# A nanobody against a TnsA endonuclease domain protein

The starting design is a nanobody (VHH) that sits against a helix of its target and the neighbouring strand and loops. That target is a TnsA endonuclease N-terminal domain-containing protein from Bosea, possibly just one domain of it. All structures and binding outcomes here come from computation, not measurement.

Target sequence: MASDREVIDLREQPPAVTWLDAEGTPRRHTFDFLATLRSGKKIAIAVKPMAVVKRTRFLETLGLIARHVPRSFADGVKLVTDENLPLDDVHNAVLLKHMRRTSNTEHDQLIKSLLAEHRRASIAQIVEASGLEGHAFQAIIRLVGSGAVSVVDNTRISYDAMIELAATSHTNEEVA

Starting nanobody: EVQLVESGGGLVQAGGSLRLSCVASGITISGGVVAWYRQPPGNERDWVATIYNDRTLYADSVKGRFTVSRDNAKNTLYLQMNSLEPEDTATYYCWDTTNRIWGQGTLVTVSS

Modelled complex:
């Protein structure tokens, strides 16, 4: 049985929320993700590099945002930085977002050919078979983002994750 | 039941020290963004300090005098307050940003 904390939906760039700063001035904030848990709870997620968090004093700001965000929008607020290990779905979403701006048709075709031959393999096995090292990882993530490759059981993307070519009857929406 | 319970407040003379505790139950505060706020008599609730992992941030009025820390094994947030001044008189609250929960507060009175 899946746990009540399991993420069942992850929305990118949910609508901005209004909050009041310390002076009572209305401000707007857009979270990076809104996660819905199996329990029905919603968690708004801010993703920022720690350098930005320090420079902007975001720890104070996030506290104020969390005080004012309506319960109808989110039951909780979470900060994800380069210094912590985020939830699997958030981790995957961040990777997919970063790779969507990259392109290499030759690498992508090679990865597809290897998966056609192996049917199901770990990311590590495909990276090794390709000889492309980190470029293979990038290609795999691009193909997951486009829906051409699936992560088995939708697990955390890591070198141990199992992947396969997507079934023809299955459609993953591309992350824009 | 989810709650935050502050303790350690009391009457102290100027220049003195106090250590406040905030014990969480029904939730875990490790890995989250947790903070201390204070409400001086007749005033609004002001931010004091925040902790996230190993990172801390302080209001200018308390920097160098107050230290926020956390004991994850005890699920407890602390505020060490040194060199207390009458202006530090307030009800002190802990705030869990992740679960958006306030504690009930503990009163600190600093006499001159």
């Amino acid at each position: 049985m899946a746990s009540d904390r399991e993420v069942i939906d992850l929305r990118e760039q949910p609508p901005a929320v209004t909050w009041l700063d310390a002076e009572g001035t209305p401000r707007r904030h857009t979270f990076d993700f809104l996660a819905t848990l199996r329990s029905g709870k919603k968690i708004a997620i801010a993703v920022k590099p720690m350098a930005v968090v320090k420079r902007t004093r975001f720890l104070e700001t996030l506290g104020l945002i969390a005080r004012h965000v309506p319960r109808s929008f989110a039951d909780g607020v979470k900060l994800v930085t380069d210094e912590n290990l985020p939830l699997d779905d958030v981790h995957n979403a961040v990777l997919l977002k970063h790779m969507r701006r990259t392109s290499n048709t030759e690498h992508d075709q090679l990865i597809k050919s290897l998966l056609a031959e192996h049917r199901r393999a770990s990311i590590a096995q495909i990276v090794e078979a390709s000889g492309l090292e980190g470029h293979a990882f990038q290609a795999i993530i691009r193909l997951v983002g486009s829906g051409a490759v699936s992560v088995v059981d939708n697990t955390r993307i890591s070198y141990d994750a199992m992947i396969e070519l997507a079934a023809t009857s299955h459609t993953n929406e591309e992350v824009a | 039941e989810v709650q935050l319970v502050e303790s350690g407040g009391g009457l102290v003379q100027a220049g003195g020290s106090l250590r406040l505790s905030c014990v969480a139950s029904g939730i875990t505060i490790s890995g989250g963004v947790v903070a201390w706020y204070r409400q001086p008599p007749g005033n609004e609730r002001d931010w004091v300090a925040t902790i996230y992992n190993d990172r801390t941030l302080y209001a200018d009025s308390v920097k160098g005098r107050f230290t926020v820390s956390r004991d994850n094994a005890k699920n407890t947030l602390y505020l060490q307050m040194n060199s207390l001044e009458p202006e530090d008189t307030a009800t002190y609250y802990c705030w869990d940003t992740t679960n958006r929960i306030w504690g009930q507060g503990t009163l600190v009175t600093v006499s001159s």

Residues are numbered sequentially along each chain, without an antibody numbering scheme. The nanobody's CDR2 loop lies against target Met50, Leu59 and Leu79 and reaches Glu83 and Asn84. CDR3 meets the strand at target Val77 and the stretch from Leu62 to Gly76. From the framework, Trp47 rests on target Glu60, and Tyr37 and Trp102 on target Arg67.

Each design below adds one mutation to the baseline, meaning the best design so far.

## Threonine 97 to valine

Binder Thr97, in CDR3, rests against target Leu62. What happens when a methyl group replaces its hydroxyl?

The modelled interface improves, and this design becomes the baseline. Val97 keeps Leu62 and also touches target Gly63, although binder Val33 loses contact with Leu59. Valine has nearly the shape of threonine, and its nonpolar surface probably suits this face of the helix better.

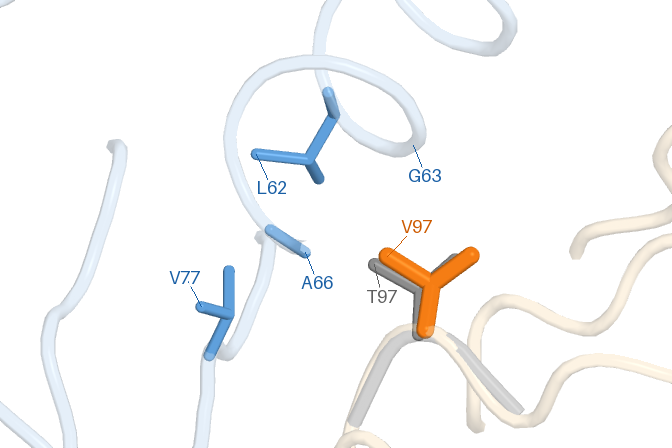
Threonine 97 to valine near target Leu62, Gly63, Ala66 and Val77, with the old side chain gray, the new one orange and target residues blue. These views use one predicted model apiece and draw its polar contacts as dashes; the text counts only contacts that most of the models share.

## Tyrosine 52 to asparagine

In CDR2, binder Tyr52 packs against target Met50, Leu59, Leu79 and Thr81, and hydrogen-bonds to Asn84 and the Leu79 backbone. How does a small amide fare here?

It gives a far poorer predicted binder, with no reliable placement on the target. Asparagine can form hydrogen bonds, but probably lacks the reach and flat surface to cover this hydrophobic patch.

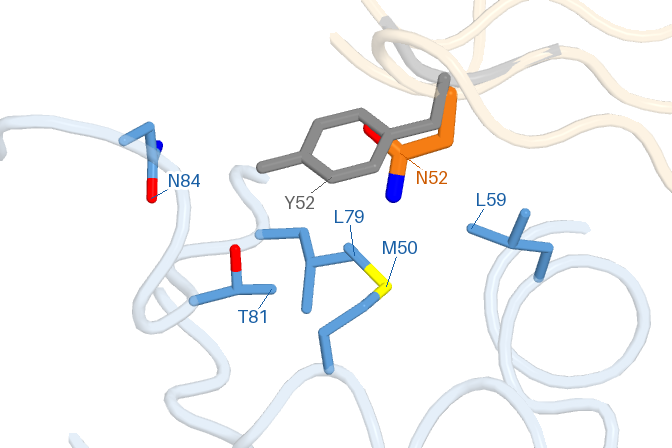
Tyrosine 52 to asparagine, overlaid on the baseline pose, with target Met50, Leu59, Leu79, Thr81 and Asn84.

## Arginine 100 to phenylalanine

Binder Arg100, in CDR3, hydrogen-bonds to the backbone of target Ala66, Val69 and Ala74 and lies against Val69, Gly76 and Val77. Its own backbone bonds to target Arg71, whose positive charge is nearby. What does an uncharged ring do here?

The modelled interface deteriorates sharply, and no dependable pose emerges. Phenylalanine removes the like charge but has no side-chain donors for backbone oxygens, which likely matters more.

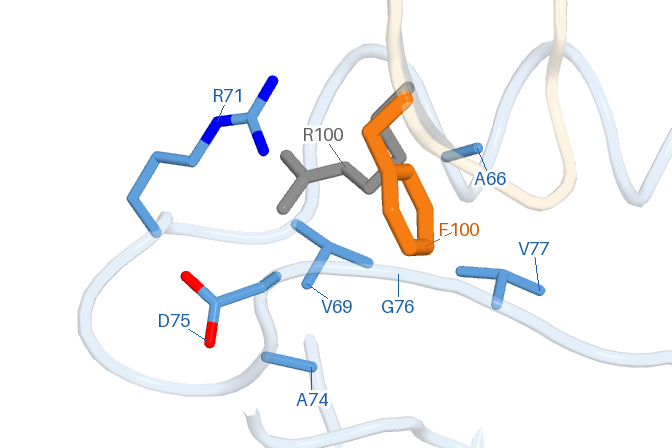
Arginine 100 to phenylalanine, overlaid on the baseline pose, with target Ala66, Val69, Arg71 and Ala74.

## Arginine 100 to lysine

Lysine keeps the positive charge that binder Arg100 brings to the backbone of target Ala66, Val69 and Ala74. Is it an equivalent?

This design is a much poorer predicted binder and cannot be placed with confidence. Charge alone seems insufficient: arginine's flat guanidinium group spreads its donors over a span that lysine's single amino group cannot cover.

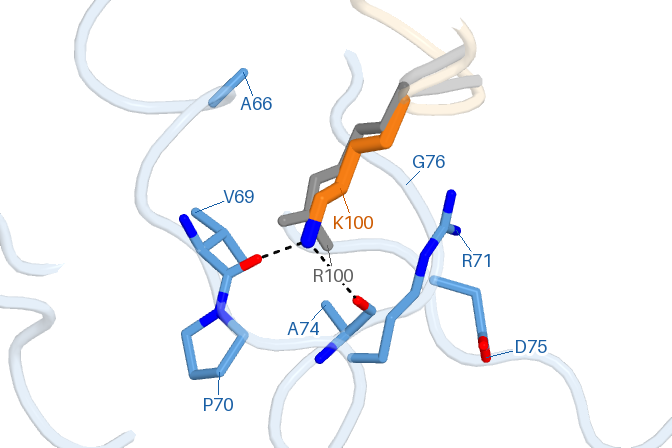
Arginine 100 to lysine, with target Ala66, Val69, Arg71 and Ala74.

## Asparagine 99 to leucine

Binder Asn99, in CDR3, only grazes target Arg71 and Asp75. What follows from making it hydrophobic?

The modelled interface deteriorates greatly. Leu99 remains peripheral, brushing the same residues and Gly76. Elsewhere, binder Val97 shifts from Gly63 to Val77, and Trp95 loses a hydrogen bond to the Gly63 backbone, while Tyr52 gains one to target Thr81 and Thr98 one to the Val77 backbone. CDR3 may be sitting differently, but these mixed changes do not explain so large a decline.

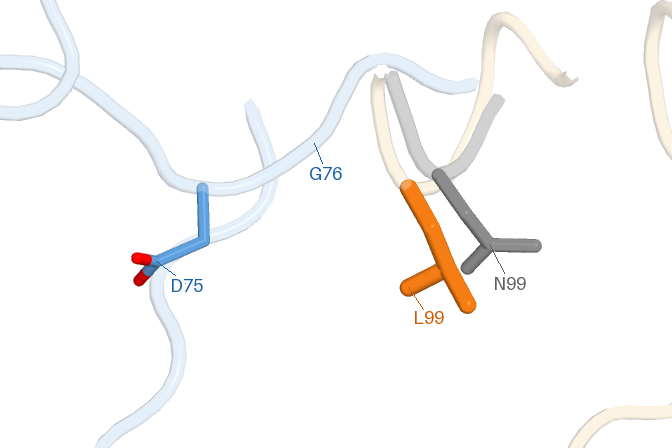
Asparagine 99 to leucine, with target Asp75 and Gly76.

## Tyrosine 52 to serine

Binder Tyr52 covers target Met50, Leu59, Leu79 and Thr81 and bonds to Asn84 and the Leu79 backbone. What if the side chain keeps a hydroxyl but has no ring?

The result is a far poorer predicted binder whose position is unresolved. As with asparagine, a short polar side chain presumably leaves the patch uncovered and its bonding partners out of reach.

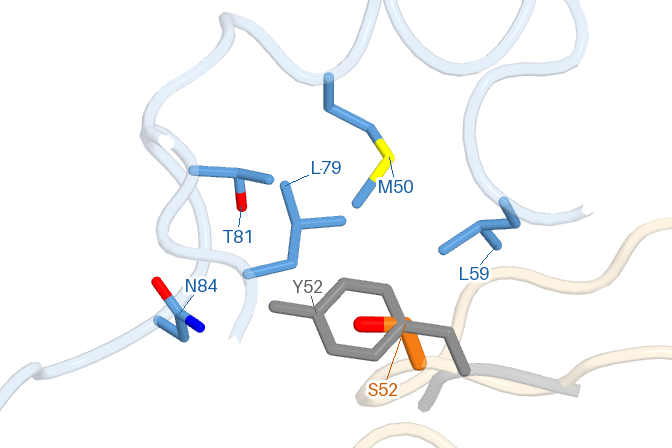
Tyrosine 52 to serine, with target Met50, Leu59, Leu79, Thr81 and Asn84.

## Threonine 98 to leucine

Binder Thr98, in CDR3, pairs with target Val77 through a backbone-to-backbone hydrogen bond. How does a larger, nonpolar side chain affect the design?

The modelled interface deteriorates severely, leaving no trustworthy pose. A backbone bond does not directly involve the side chain, so the cause is uncertain. Leucine may crowd the strand, or threonine's branching near the backbone may favor the extended shape needed for pairing.

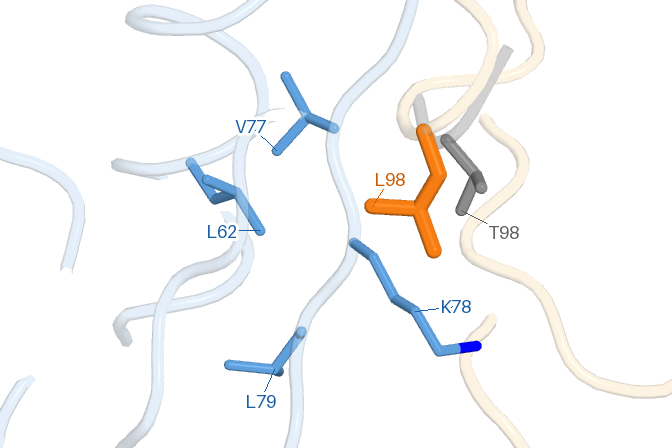
Threonine 98 to leucine, with target Leu62, Val77, Lys78 and Leu79.

## Arginine 55 to histidine

Binder Arg55, in CDR2, touches target Met50 and Lys54 and forms a salt bridge with Glu83, while sitting near the positive charge of Lys54. How does a mostly neutral ring compare?

It makes a better predicted binder, and His55 joins Val97 in the baseline. Histidine lies against Met50, Lys54 and Glu83 and hydrogen-bonds to Glu83. Binder Asn53 also gains a bond to Glu83, Tyr52 trades its Leu79 backbone bond for one to Thr81, and binder Asp54 is no longer close to Glu83's like charge. The gain plausibly comes from keeping a partner for Glu83 while easing repulsion.

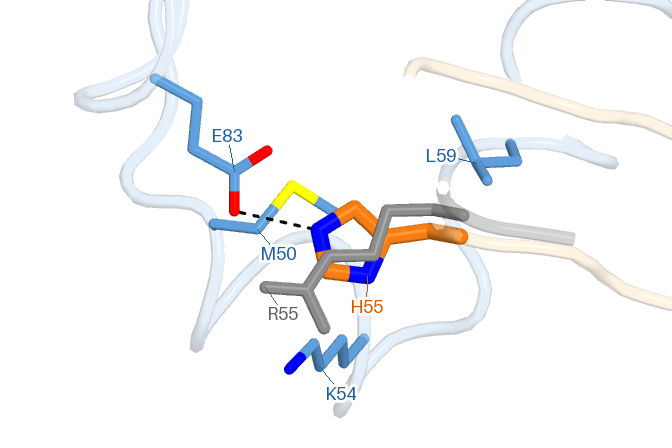
Arginine 55 to histidine, with target Met50, Lys54, Leu59 and Glu83.

## Threonine 50 to lysine

Binder Thr50, in CDR2, sits against target Leu59, next to the acidic Glu60. What does a long, positive side chain bring?

The modelled interface deteriorates heavily, with no credible docking arrangement. Any attraction to Glu60 is probably outweighed by fitting a long, charged group into a tight space beside a leucine.

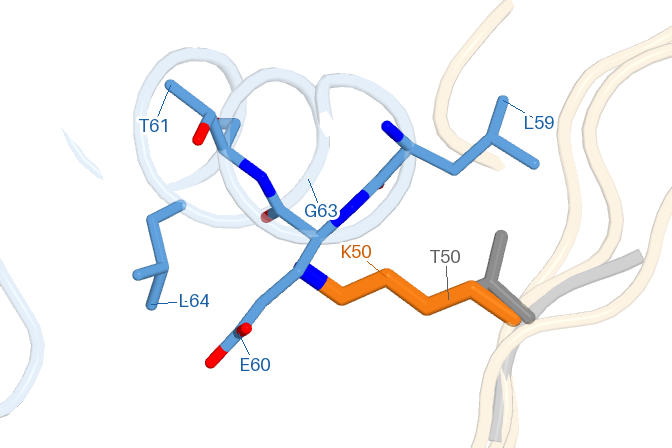
Threonine 50 to lysine, overlaid on the baseline pose, with target Leu59, Glu60, Gly63 and Leu64.

## Arginine 100 to glycine

In the current baseline, binder Arg100 bonds to the backbone of target Ala66, Val69 and Ala74 and packs against Ala66, Val69, Arg71, Gly76 and Val77. What happens without a side chain?

The design is a far poorer predicted binder and has no well-defined pose. Glycine gives up the side chain's bonds and packing, and may also loosen CDR3.

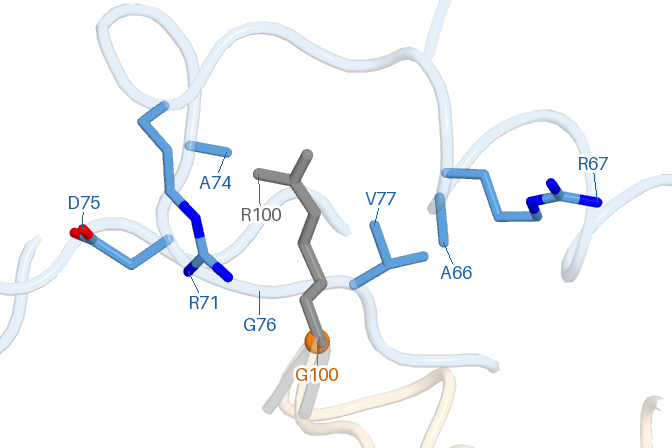
Arginine 100 to glycine, overlaid on the baseline pose, with target Ala66, Arg71, Ala74 and Val77.

## Asparagine 99 to histidine

Binder Asn99 makes only glancing contact with target Arg71 and Asp75. What is the effect of a polar ring?

The modelled interface is essentially unchanged, so the baseline keeps Asn99. His99 skims the same residues. Since histidine is tolerated and leucine is not, polarity or backbone preference may matter more here than size.

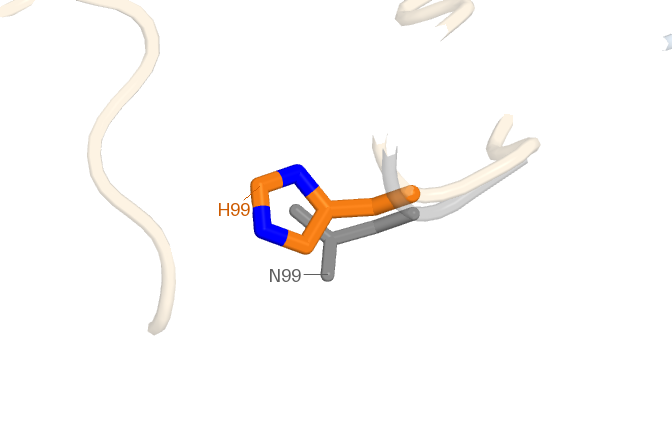
Asparagine 99 to histidine, with no target residue close enough to be drawn.

## Threonine 50 to leucine

Binder Thr50 contacts the hydrophobic target Leu59. How does another leucine do in its place?

This is a poorer predicted binder. Leu50 touches both Leu59 and Glu60, but the backbone of binder Tyr58 loses its hydrogen bond to target Arg57. Together with the lysine result, this suggests that extra bulk pushes CDR2 out of position.

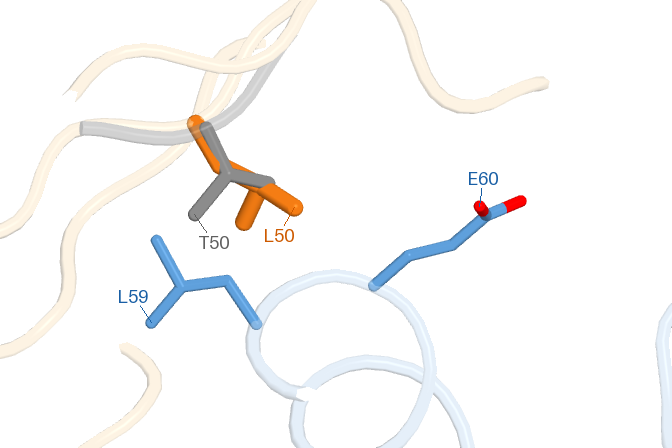
Threonine 50 to leucine, with target Leu59 and Glu60.

## Arginine 100 to aspartate

Binder Arg100 bonds to the backbone of target Ala66, Val69 and Ala74, close to the positive Arg71. What does reversing its charge do?

The modelled interface deteriorates drastically, and the nanobody's placement becomes uncertain. Aspartate could attract Arg71, but it is short and offers acceptors where the backbone oxygens need donors. Every replacement tried here points to a need for arginine's particular geometry.

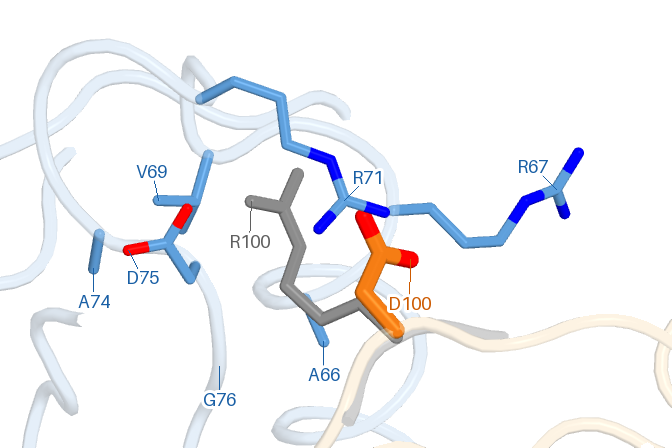
Arginine 100 to aspartate, overlaid on the baseline pose, with target Ala66, Val69, Arg71 and Ala74.

## Tyrosine 52 to lysine

Binder Tyr52 now hydrogen-bonds to target Thr81 and Asn84 while covering Met50, Leu59, Leu79 and Thr81. Can a long, flexible side chain with a charged tip do the same job?

Lysine yields a much poorer predicted binder, without a convincing pose. It has more reach than asparagine or serine, so the shared shortcoming is probably the missing aromatic surface.

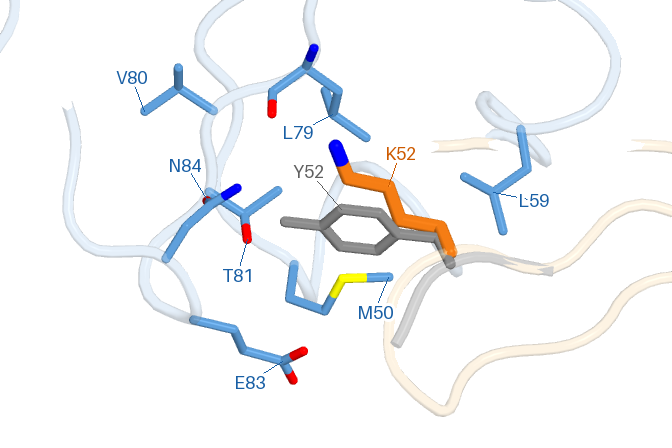
Tyrosine 52 to lysine, overlaid on the baseline pose, with target Met50, Leu59, Leu79, Thr81 and Asn84.

## Histidine 55 to isoleucine

Binder His55 lies against target Met50, Lys54 and Glu83 and hydrogen-bonds to Glu83. How does a purely hydrophobic residue compare?

The modelled interface deteriorates by a wide margin. Ile55 keeps Met50 and Lys54 and adds Leu59, but leaves Glu83. Binder Asn53 loses its Glu83 bond too, and Tyr52 switches from Thr81 back to the Leu79 backbone. Arginine and histidine both engage Glu83, so a polar partner for it appears important.

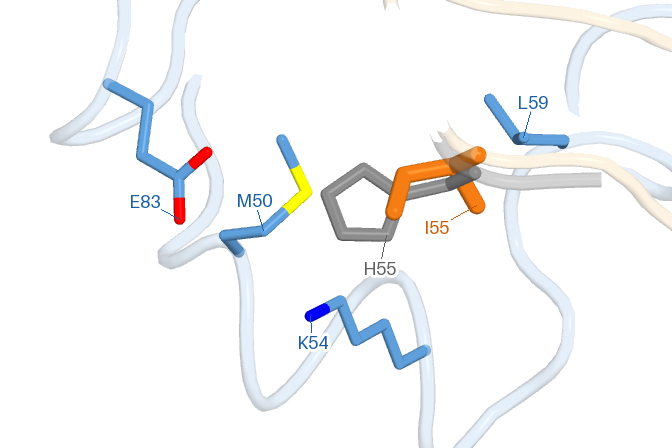
Histidine 55 to isoleucine, with target Met50, Lys54, Leu59 and Glu83.

## Valine 33 to serine

Binder Val33, in CDR1, touches target Leu59 and Leu79. What comes of making it smaller and polar?

The design is about as good a predicted binder as the baseline, which retains Val33. Ser33 only brushes Leu59, but binder Leu57 now packs against that residue, perhaps compensating. Tyr52 swaps Thr81 for the Leu79 backbone and Asn53 loses Glu83, just as with Ile55. That suggests the Ile55 decline owes more to losing position 55's own bond to Glu83.

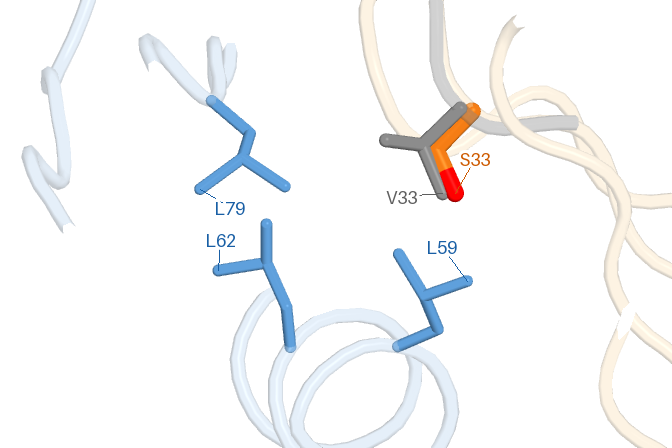
Valine 33 to serine, with target Leu59, Leu62 and Leu79.

## The resulting design

The best design combines threonine 97 to valine with arginine 55 to histidine. It is a far better predicted binder than the starting nanobody, although confidence in its modelled interface is only moderate.

Final nanobody: EVQLVESGGGLVQAGGSLRLSCVASGITISGGVVAWYRQPPGNERDWVATIYNDHTLYADSVKGRFTVSRDNAKNTLYLQMNSLEPEDTATYYCWDVTNRIWGQGTLVTVSS

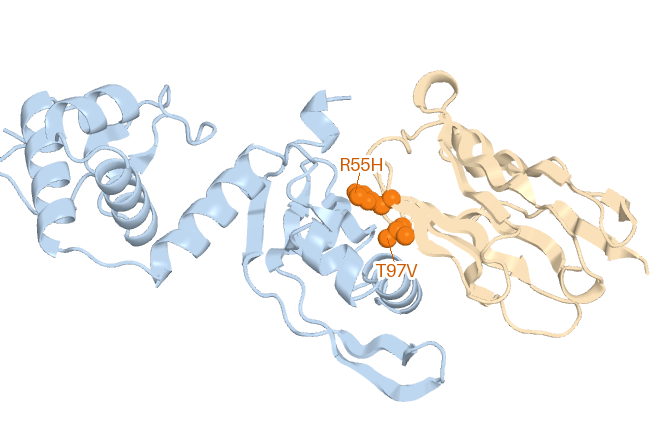
The whole final complex, with the target pale blue, the binder pale orange and the side chains that differ from the start as orange spheres.

## What this target wants from a binder

The predictions favor two anchors on the binder. Tyr52 lays an aromatic ring over target Met50, Leu59 and Leu79, with polar partners at its edge. Arg100 donates hydrogen bonds to the backbone at the end of the target helix and in the following loop. No tested substitute for either keeps a reliable pose, even lysine for arginine.

Around these anchors, the predictions favor a compact nonpolar valine at binder position 97, against target Leu62 and Gly63. At position 55 they favor histidine, which bonds to target Glu83 without setting a positive charge beside Lys54. Threonine is preferred at position 50 and at position 98, where the backbone pairs with target Val77. Position 33 accepts valine or serine, and position 99 asparagine or histidine.

The models argue against longer side chains at position 50, leucine at 98 or 99, and a purely hydrophobic residue at 55. The framework contacts with target Glu60 and Arg67 are present at both start and finish, but their importance is untested.